The target was the toxin component of a toxin-antitoxin system.

Target sequence: MTYRVDLAFRVEESLANLPGKGQQEIFETIAAALVRPDSWPPPGGRHGAFYWGPRSWVAFAAYLDGIEVYDMGWAG

Starting minibinder: SRSPVERFLANGYSEGQAKRLRDFFRRALKEAKDDPEAQEAVISLIMAILRFLFGGFESDEEGLESVKEFLRD

Predicted starting complex, target first:
Amino acid sequence: MTYRVDLAFRVEESLANLPGKGQQEIFETIAAALVRPDSWPPPGGRHGAFYWGPRSWVAFAAYLDGIEVYDMGWAG
Amino acid sequence: SRSPVERFLANGYSEGQAKRLRDFFRRALKEAKDDPEAQEAVISLIMAILRFLFGGFESDEEGLESVKEFLRD
Repeated sequence: MTYRVDLAFRVEESLANLPGKGQQEIFETIAAALVRPDSWPPPGGRHGAFYWGPRSWVAFAAYLDGIEVYDMGWAG
Repeated sequence: SRSPVERFLANGYSEGQAKRLRDFFRRALKEAKDDPEAQEAVISLIMAILRFLFGGFESDEEGLESVKEFLRD
């Protein structure tokens, strides 16, 4: 597979410390961002974008070969 | 070899969590069904999520097969 979505190490560490409900809400927030490619930041990783859920947010950057989710937060 | 659901349970997650995740994956794929770029991103996200939950894959082929099998149930 040449295209990929990567979760940065700090995001994986943060997810590991969340209850399952928090993990699920973060996954849903990421998916909501990714189903609308016309809303992604320009490729090249120079700028990130934020996507907000009801109690969560993710920050991600776009590259020609994929997406990196590099930060997140969950308020529950 | 173990099914993806059995592997999910062996990593300490419940069947209820597996069902919610599977339902979510199906919804995300449905939302992306007519946009190839979105579809590729969603499939890659599903692989990344399962990679995180399972503690890694031995290969990309194992990852893709795990996605297919997880969604079959």

All structures and binding outcomes here were predicted by computation, not measured.

The first candidate made the replacement Y13F, and computed binding went down against the starting design, which served as the reference until bettered. Y13, in a binder loop, had only grazed target Q23, whereas phenylalanine lay against target G20, Q23, Q24 and F27. Binder D35 lost touch with target P37, but the contacts did not clearly explain the decline.

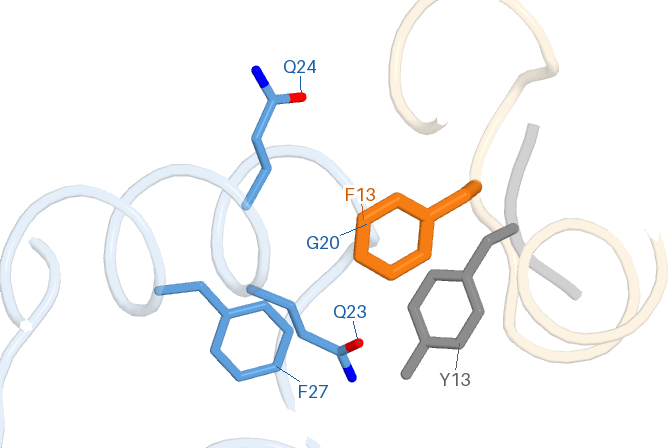
Y13F beside target G20, Q23, Q24 and F27, with the old side chain gray, the new one orange and target residues blue. Dashes in these pictures mark polar contacts in a single prediction; the description keeps to bonds found in a majority of the models.

D35V/F52H/D60F was predicted to be harmful. In the binder's third helix, F52 had spanned target E12, L15, A16 and F27, while histidine reached only E12. Binder V35 still met target P37, and position 60 made no lasting target contact either way. Lost hydrophobic packing at 52 was the likeliest cause, though it was not isolated.

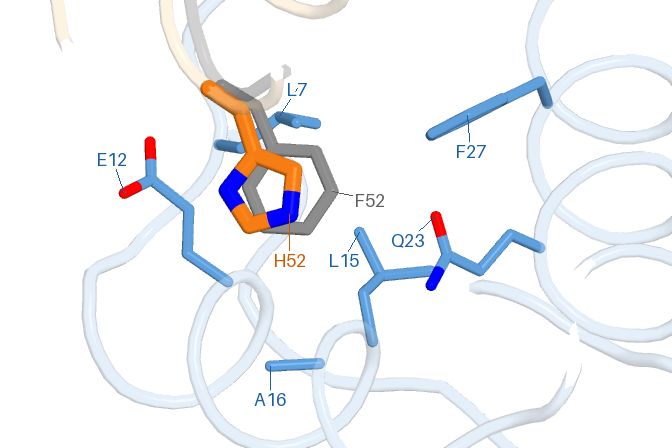
F52H with target E12, L15, A16 and F27.

With E37V/L45Q/R51I, computed binding went down sharply. The candidate could not be placed reliably on the target, so its contacts were unknown. In the reference, L45 of the third helix sat among target V5, I30, A31 and L34. A polar amide would probably suit that hydrophobic patch poorly, although the other replacements may have contributed.

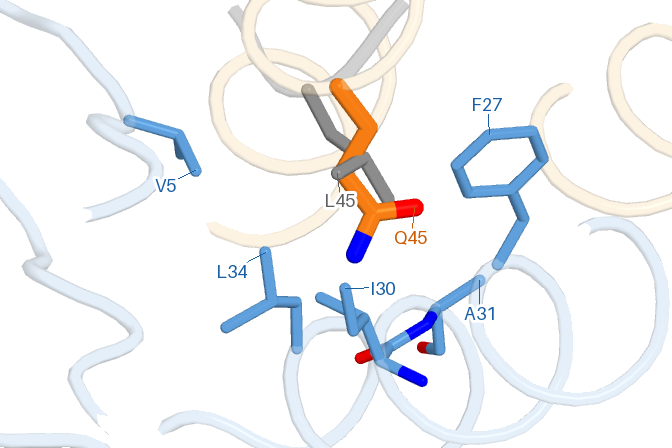
L45Q laid onto the reference pose, among target V5, I30, A31 and L34.

E37R was predicted to be harmless but brought no gain, and it was not kept. Early in the binder's third helix, glutamate had touched target P37 and W40, and arginine retained only W40. Binder S44 also moved its hydrogen bond from the backbone of target Y3 to that of V5. The tolerated reversal suggested that charge at 37 mattered little.

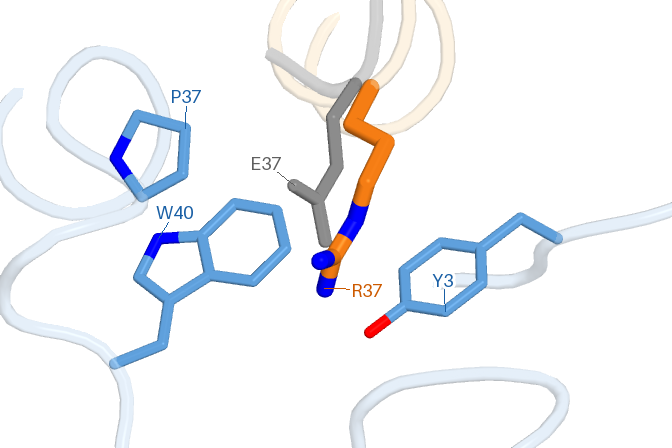
E37R near target Y3, P37 and W40.

F24M/L45K/F52Y was expected to hurt badly, and no dependable complex emerged. Binder F24, in the second helix, had rested on target F27, E28 and A31, so all three replacements altered hydrophobic contact residues. Burying a lysine where the binder's L45 had been was plausibly costly, but its share could not be separated.

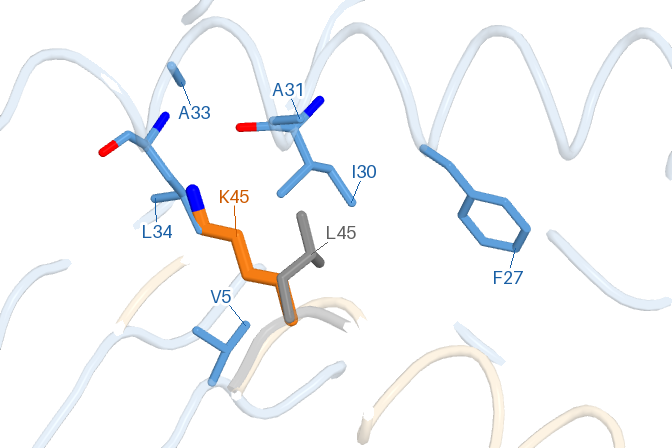
L45K laid onto the reference pose, with target V5, I30, A31 and L34.

S44M/F52N/D60F sent computed binding far down and left the binder's placement uncertain. In the reference, S44 of the third helix lay against R4 and V5 on the target's strand and hydrogen-bonded to the backbone of target Y3. Methionine lacked that hydroxyl, and asparagine lacked the broad ring of binder F52. Either loss could have mattered.

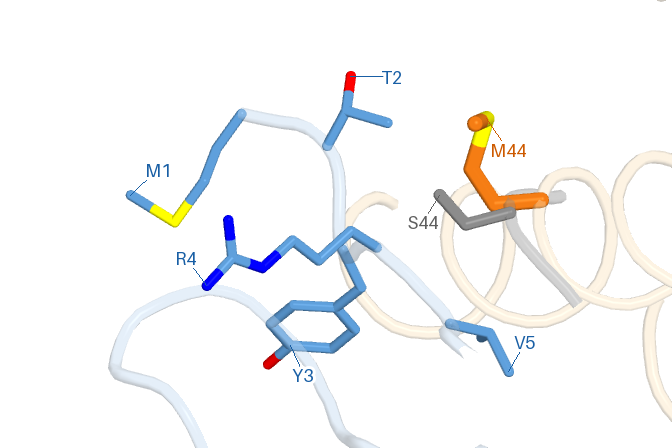
S44M alongside target Y3, R4 and V5.

D35N left computed binding essentially unchanged, and the reference stayed as it was. This binder loop position touched target P37 as either aspartate or asparagine, suggesting that the contact did not need a negative charge.

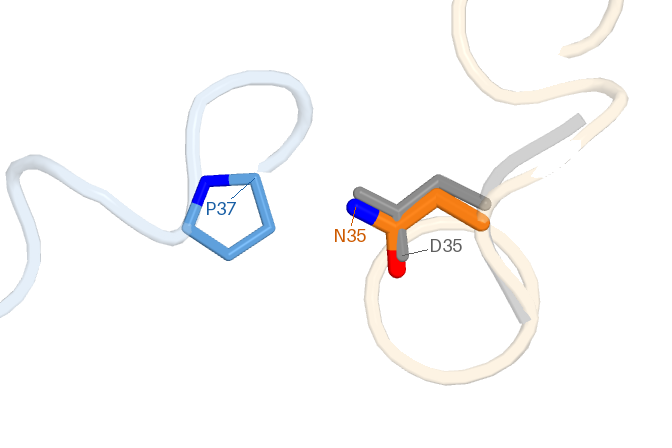
D35N next to target P37.

E31M/M47F/A48I was predicted to be very harmful. Binder position 31 still met target V35, and 47 remained without a steady partner. In the third helix, A48 had only brushed target V5 and L7, whereas isoleucine pressed against V5, D6 and L7, and binder L45 lost its contact with V5. A branched side chain may have crowded the target's strand, although A48I was not tried alone.

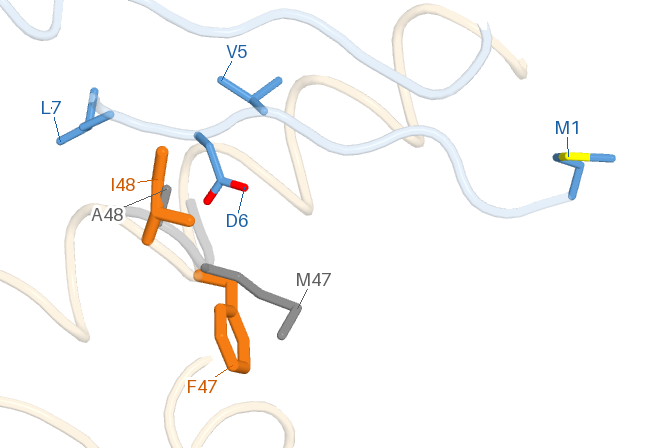
A48I and M47F with target M1, V5, D6 and L7.

For F24W/R51Y/F52H, computed binding went down steeply, with no trustworthy pose to inspect. Binder R51 had made no stable target contact, but F24 and F52 had both leaned on target F27. Enlarging one ring while making the other smaller and more polar may have disturbed that packing, in line with the earlier candidate carrying F52H.

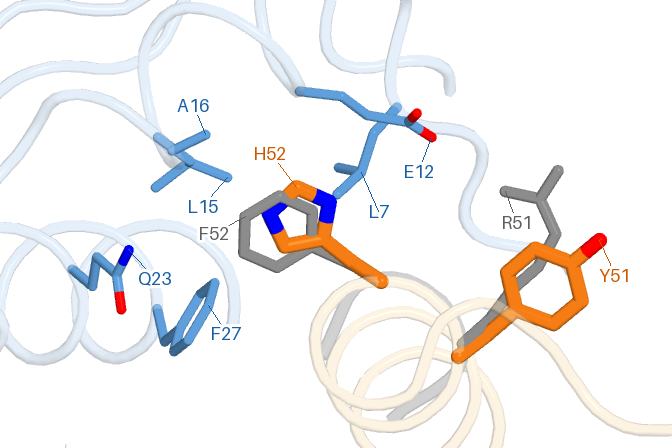
F52H and R51Y near target E12, L15, A16 and F27.

E40R/L45F/F52V was expected to hurt severely, and its binding geometry was unresolved. Binder E40 had rested against target Y3, while L45 and F52 had covered largely nonpolar patches. Both of the latter positions stayed hydrophobic, so size and shape may have mattered there as well, unless the charge reversal at 40 was responsible.

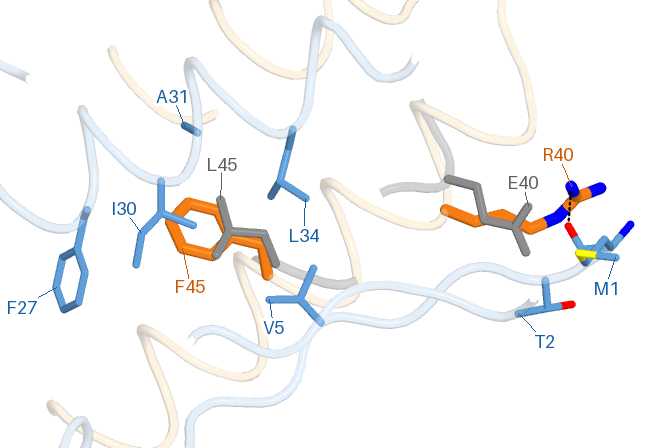
L45F and E40R with target T2, V5, I30, A31 and L34.

Computed binding went down with Y13N/A38L/M47F. Neither N13 nor F47 of the binder engaged the target consistently. In the third helix, A38 had touched target V35 and P37, and leucine touched V35 and W40 instead. Binder D35 and E37 also left target P37, and binder L21 left target F27. The added bulk may have shifted the helix, but no single replacement could be blamed.

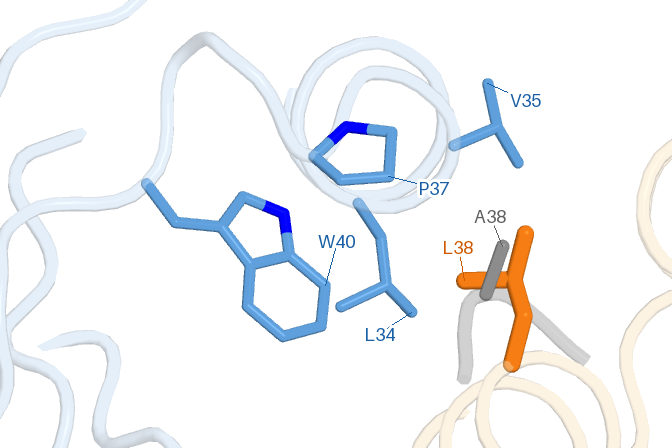
A38L among target L34, V35, P37 and W40.

D35N/E37R/A48S was predicted to be helpful, and this candidate became the reference. Binder S48 formed a hydrogen bond to the backbone of target V5, which alanine had scarcely reached. Binder R37 lay against target Y3 and W40, while N35 only skimmed target P37. Since D35N and E37R had each been neutral alone, the serine was the likeliest source of the gain, though a joint effect remained possible. A small hydroxyl can satisfy a strand's exposed backbone with little added bulk.

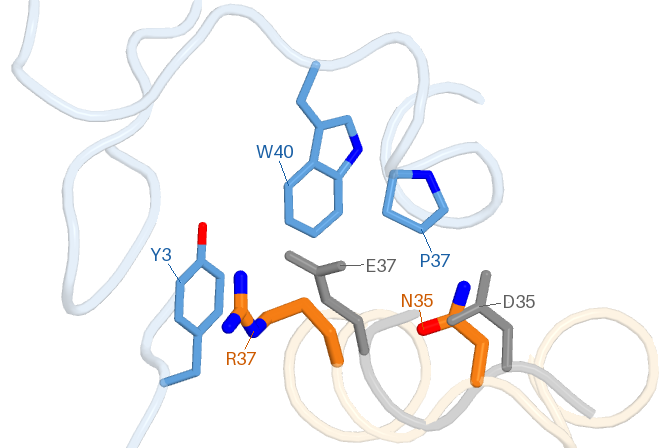
E37R and D35N beside target Y3, P37 and W40.

L21F, made on this new reference, was predicted to be neutral and was not carried forward. Leucine and phenylalanine at this second-helix position both contacted target Q24 and F27. Binder R27 gained a salt bridge to target E28 while binder Y13 lost its hold on target G20 and Q23, changes that may have offset each other.

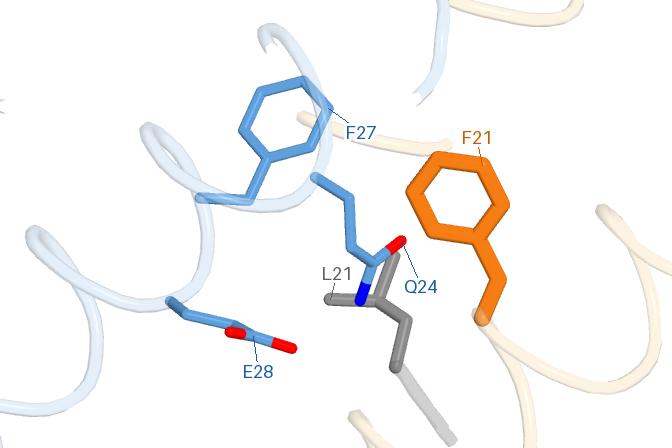
L21F with target Q24, F27 and E28.

Y13Q/V42W/S44W drove computed binding far down. Binder Q13 kept a hydrogen bond to target Q23. Binder W42, where valine had made only glancing contact, reached target A31 and L34 and hydrogen-bonded to the L34 backbone. Binder W44, however, lay on target T2 and R4 and gave up serine's bond to the V5 backbone. Two bulky rings in the third helix may have spoiled its close fit despite the new contacts.

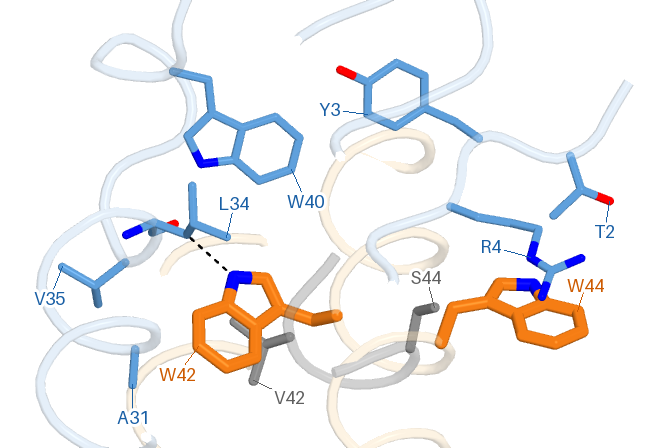
S44W and V42W with target T2, R4, A31 and L34.

With F24Y, computed binding went up, and the replacement was carried forward. Tyrosine preserved the second helix's packing against target E28 and A31 and added a hydrogen bond to the E28 backbone. The gain probably came from the hydroxyl, which found a polar partner without sacrificing the ring's contacts.

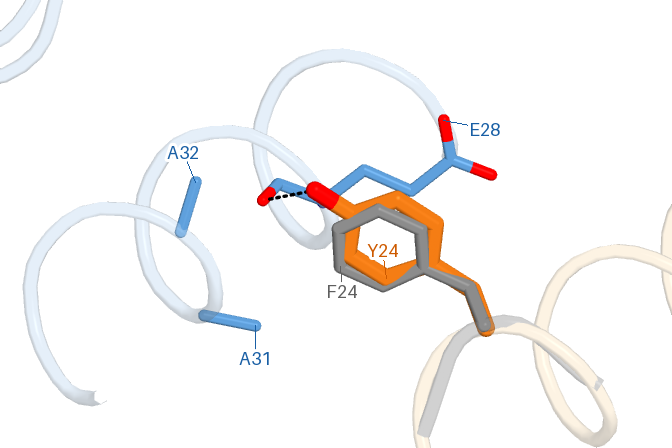
F24Y against target E28, A31 and A32.

L50F was expected to help, and it too joined the reference. Neither leucine nor phenylalanine at this third-helix position had a steady partner on the target. Elsewhere, binder A32 gained contact with target V35, while binder Y13 and A41 lost packing against target Q23 and W40, respectively. These shifts did not explain the gain, which may have arisen from packing within the binder.

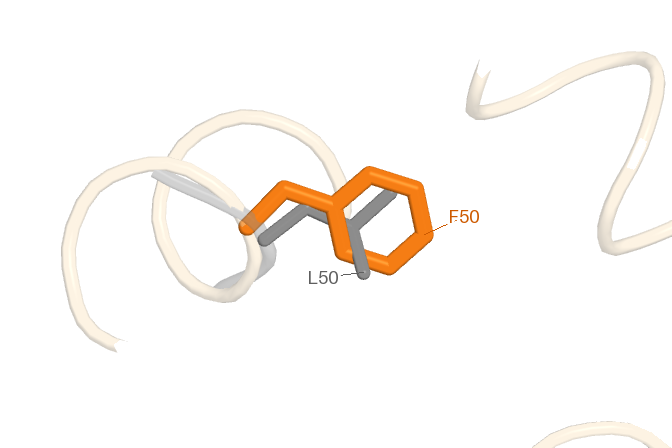
L50F, with no target residue close enough to be drawn.

The best design overall carried F24Y/D35N/E37R/A48S/L50F. Its predicted binding was far better than that of the starting design, and its interface was modelled with confidence.

Final sequence: SRSPVERFLANGYSEGQAKRLRDYFRRALKEAKDNPRAQEAVISLIMSIFRFLFGGFESDEEGLESVKEFLRD

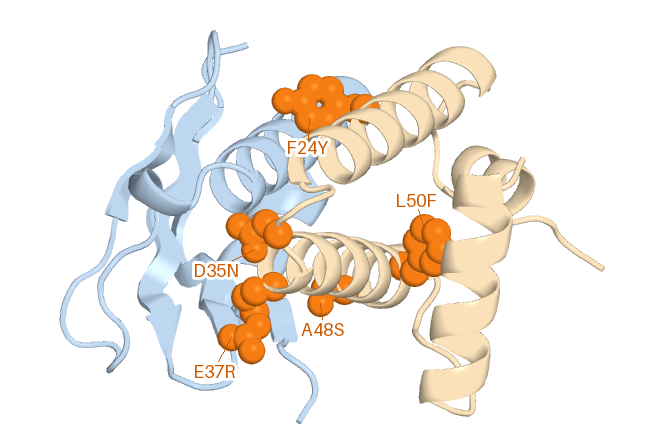
The whole final complex, with the target pale blue, the binder pale orange and side chains that differ from the start as orange spheres.

Taken together, the predictions favored a binder whose second and third helices covered the target's hydrophobic face. Leucine at binder position 45 fitted among target V5, I30, A31 and L34, and phenylalanine at 52 covered target L15, A16 and F27, with binder L21 and I49 also meeting F27. Around that core, they favored hydroxyls that reached the target's backbone: small serines at 44 and 48 for target V5, and tyrosine at 24 for target E28. Tyrosine was preferred to phenylalanine at binder position 13, phenylalanine at 50 helped without steady target contact, and positions 35 and 37 tolerated changes in charge.

The predictions argued against replacing binder L45 or F52, and against bulky side chains at 44 and 48 beside the target's strand, although those warnings all came from candidates with several replacements. Extra contact alone was no assurance of better computed binding.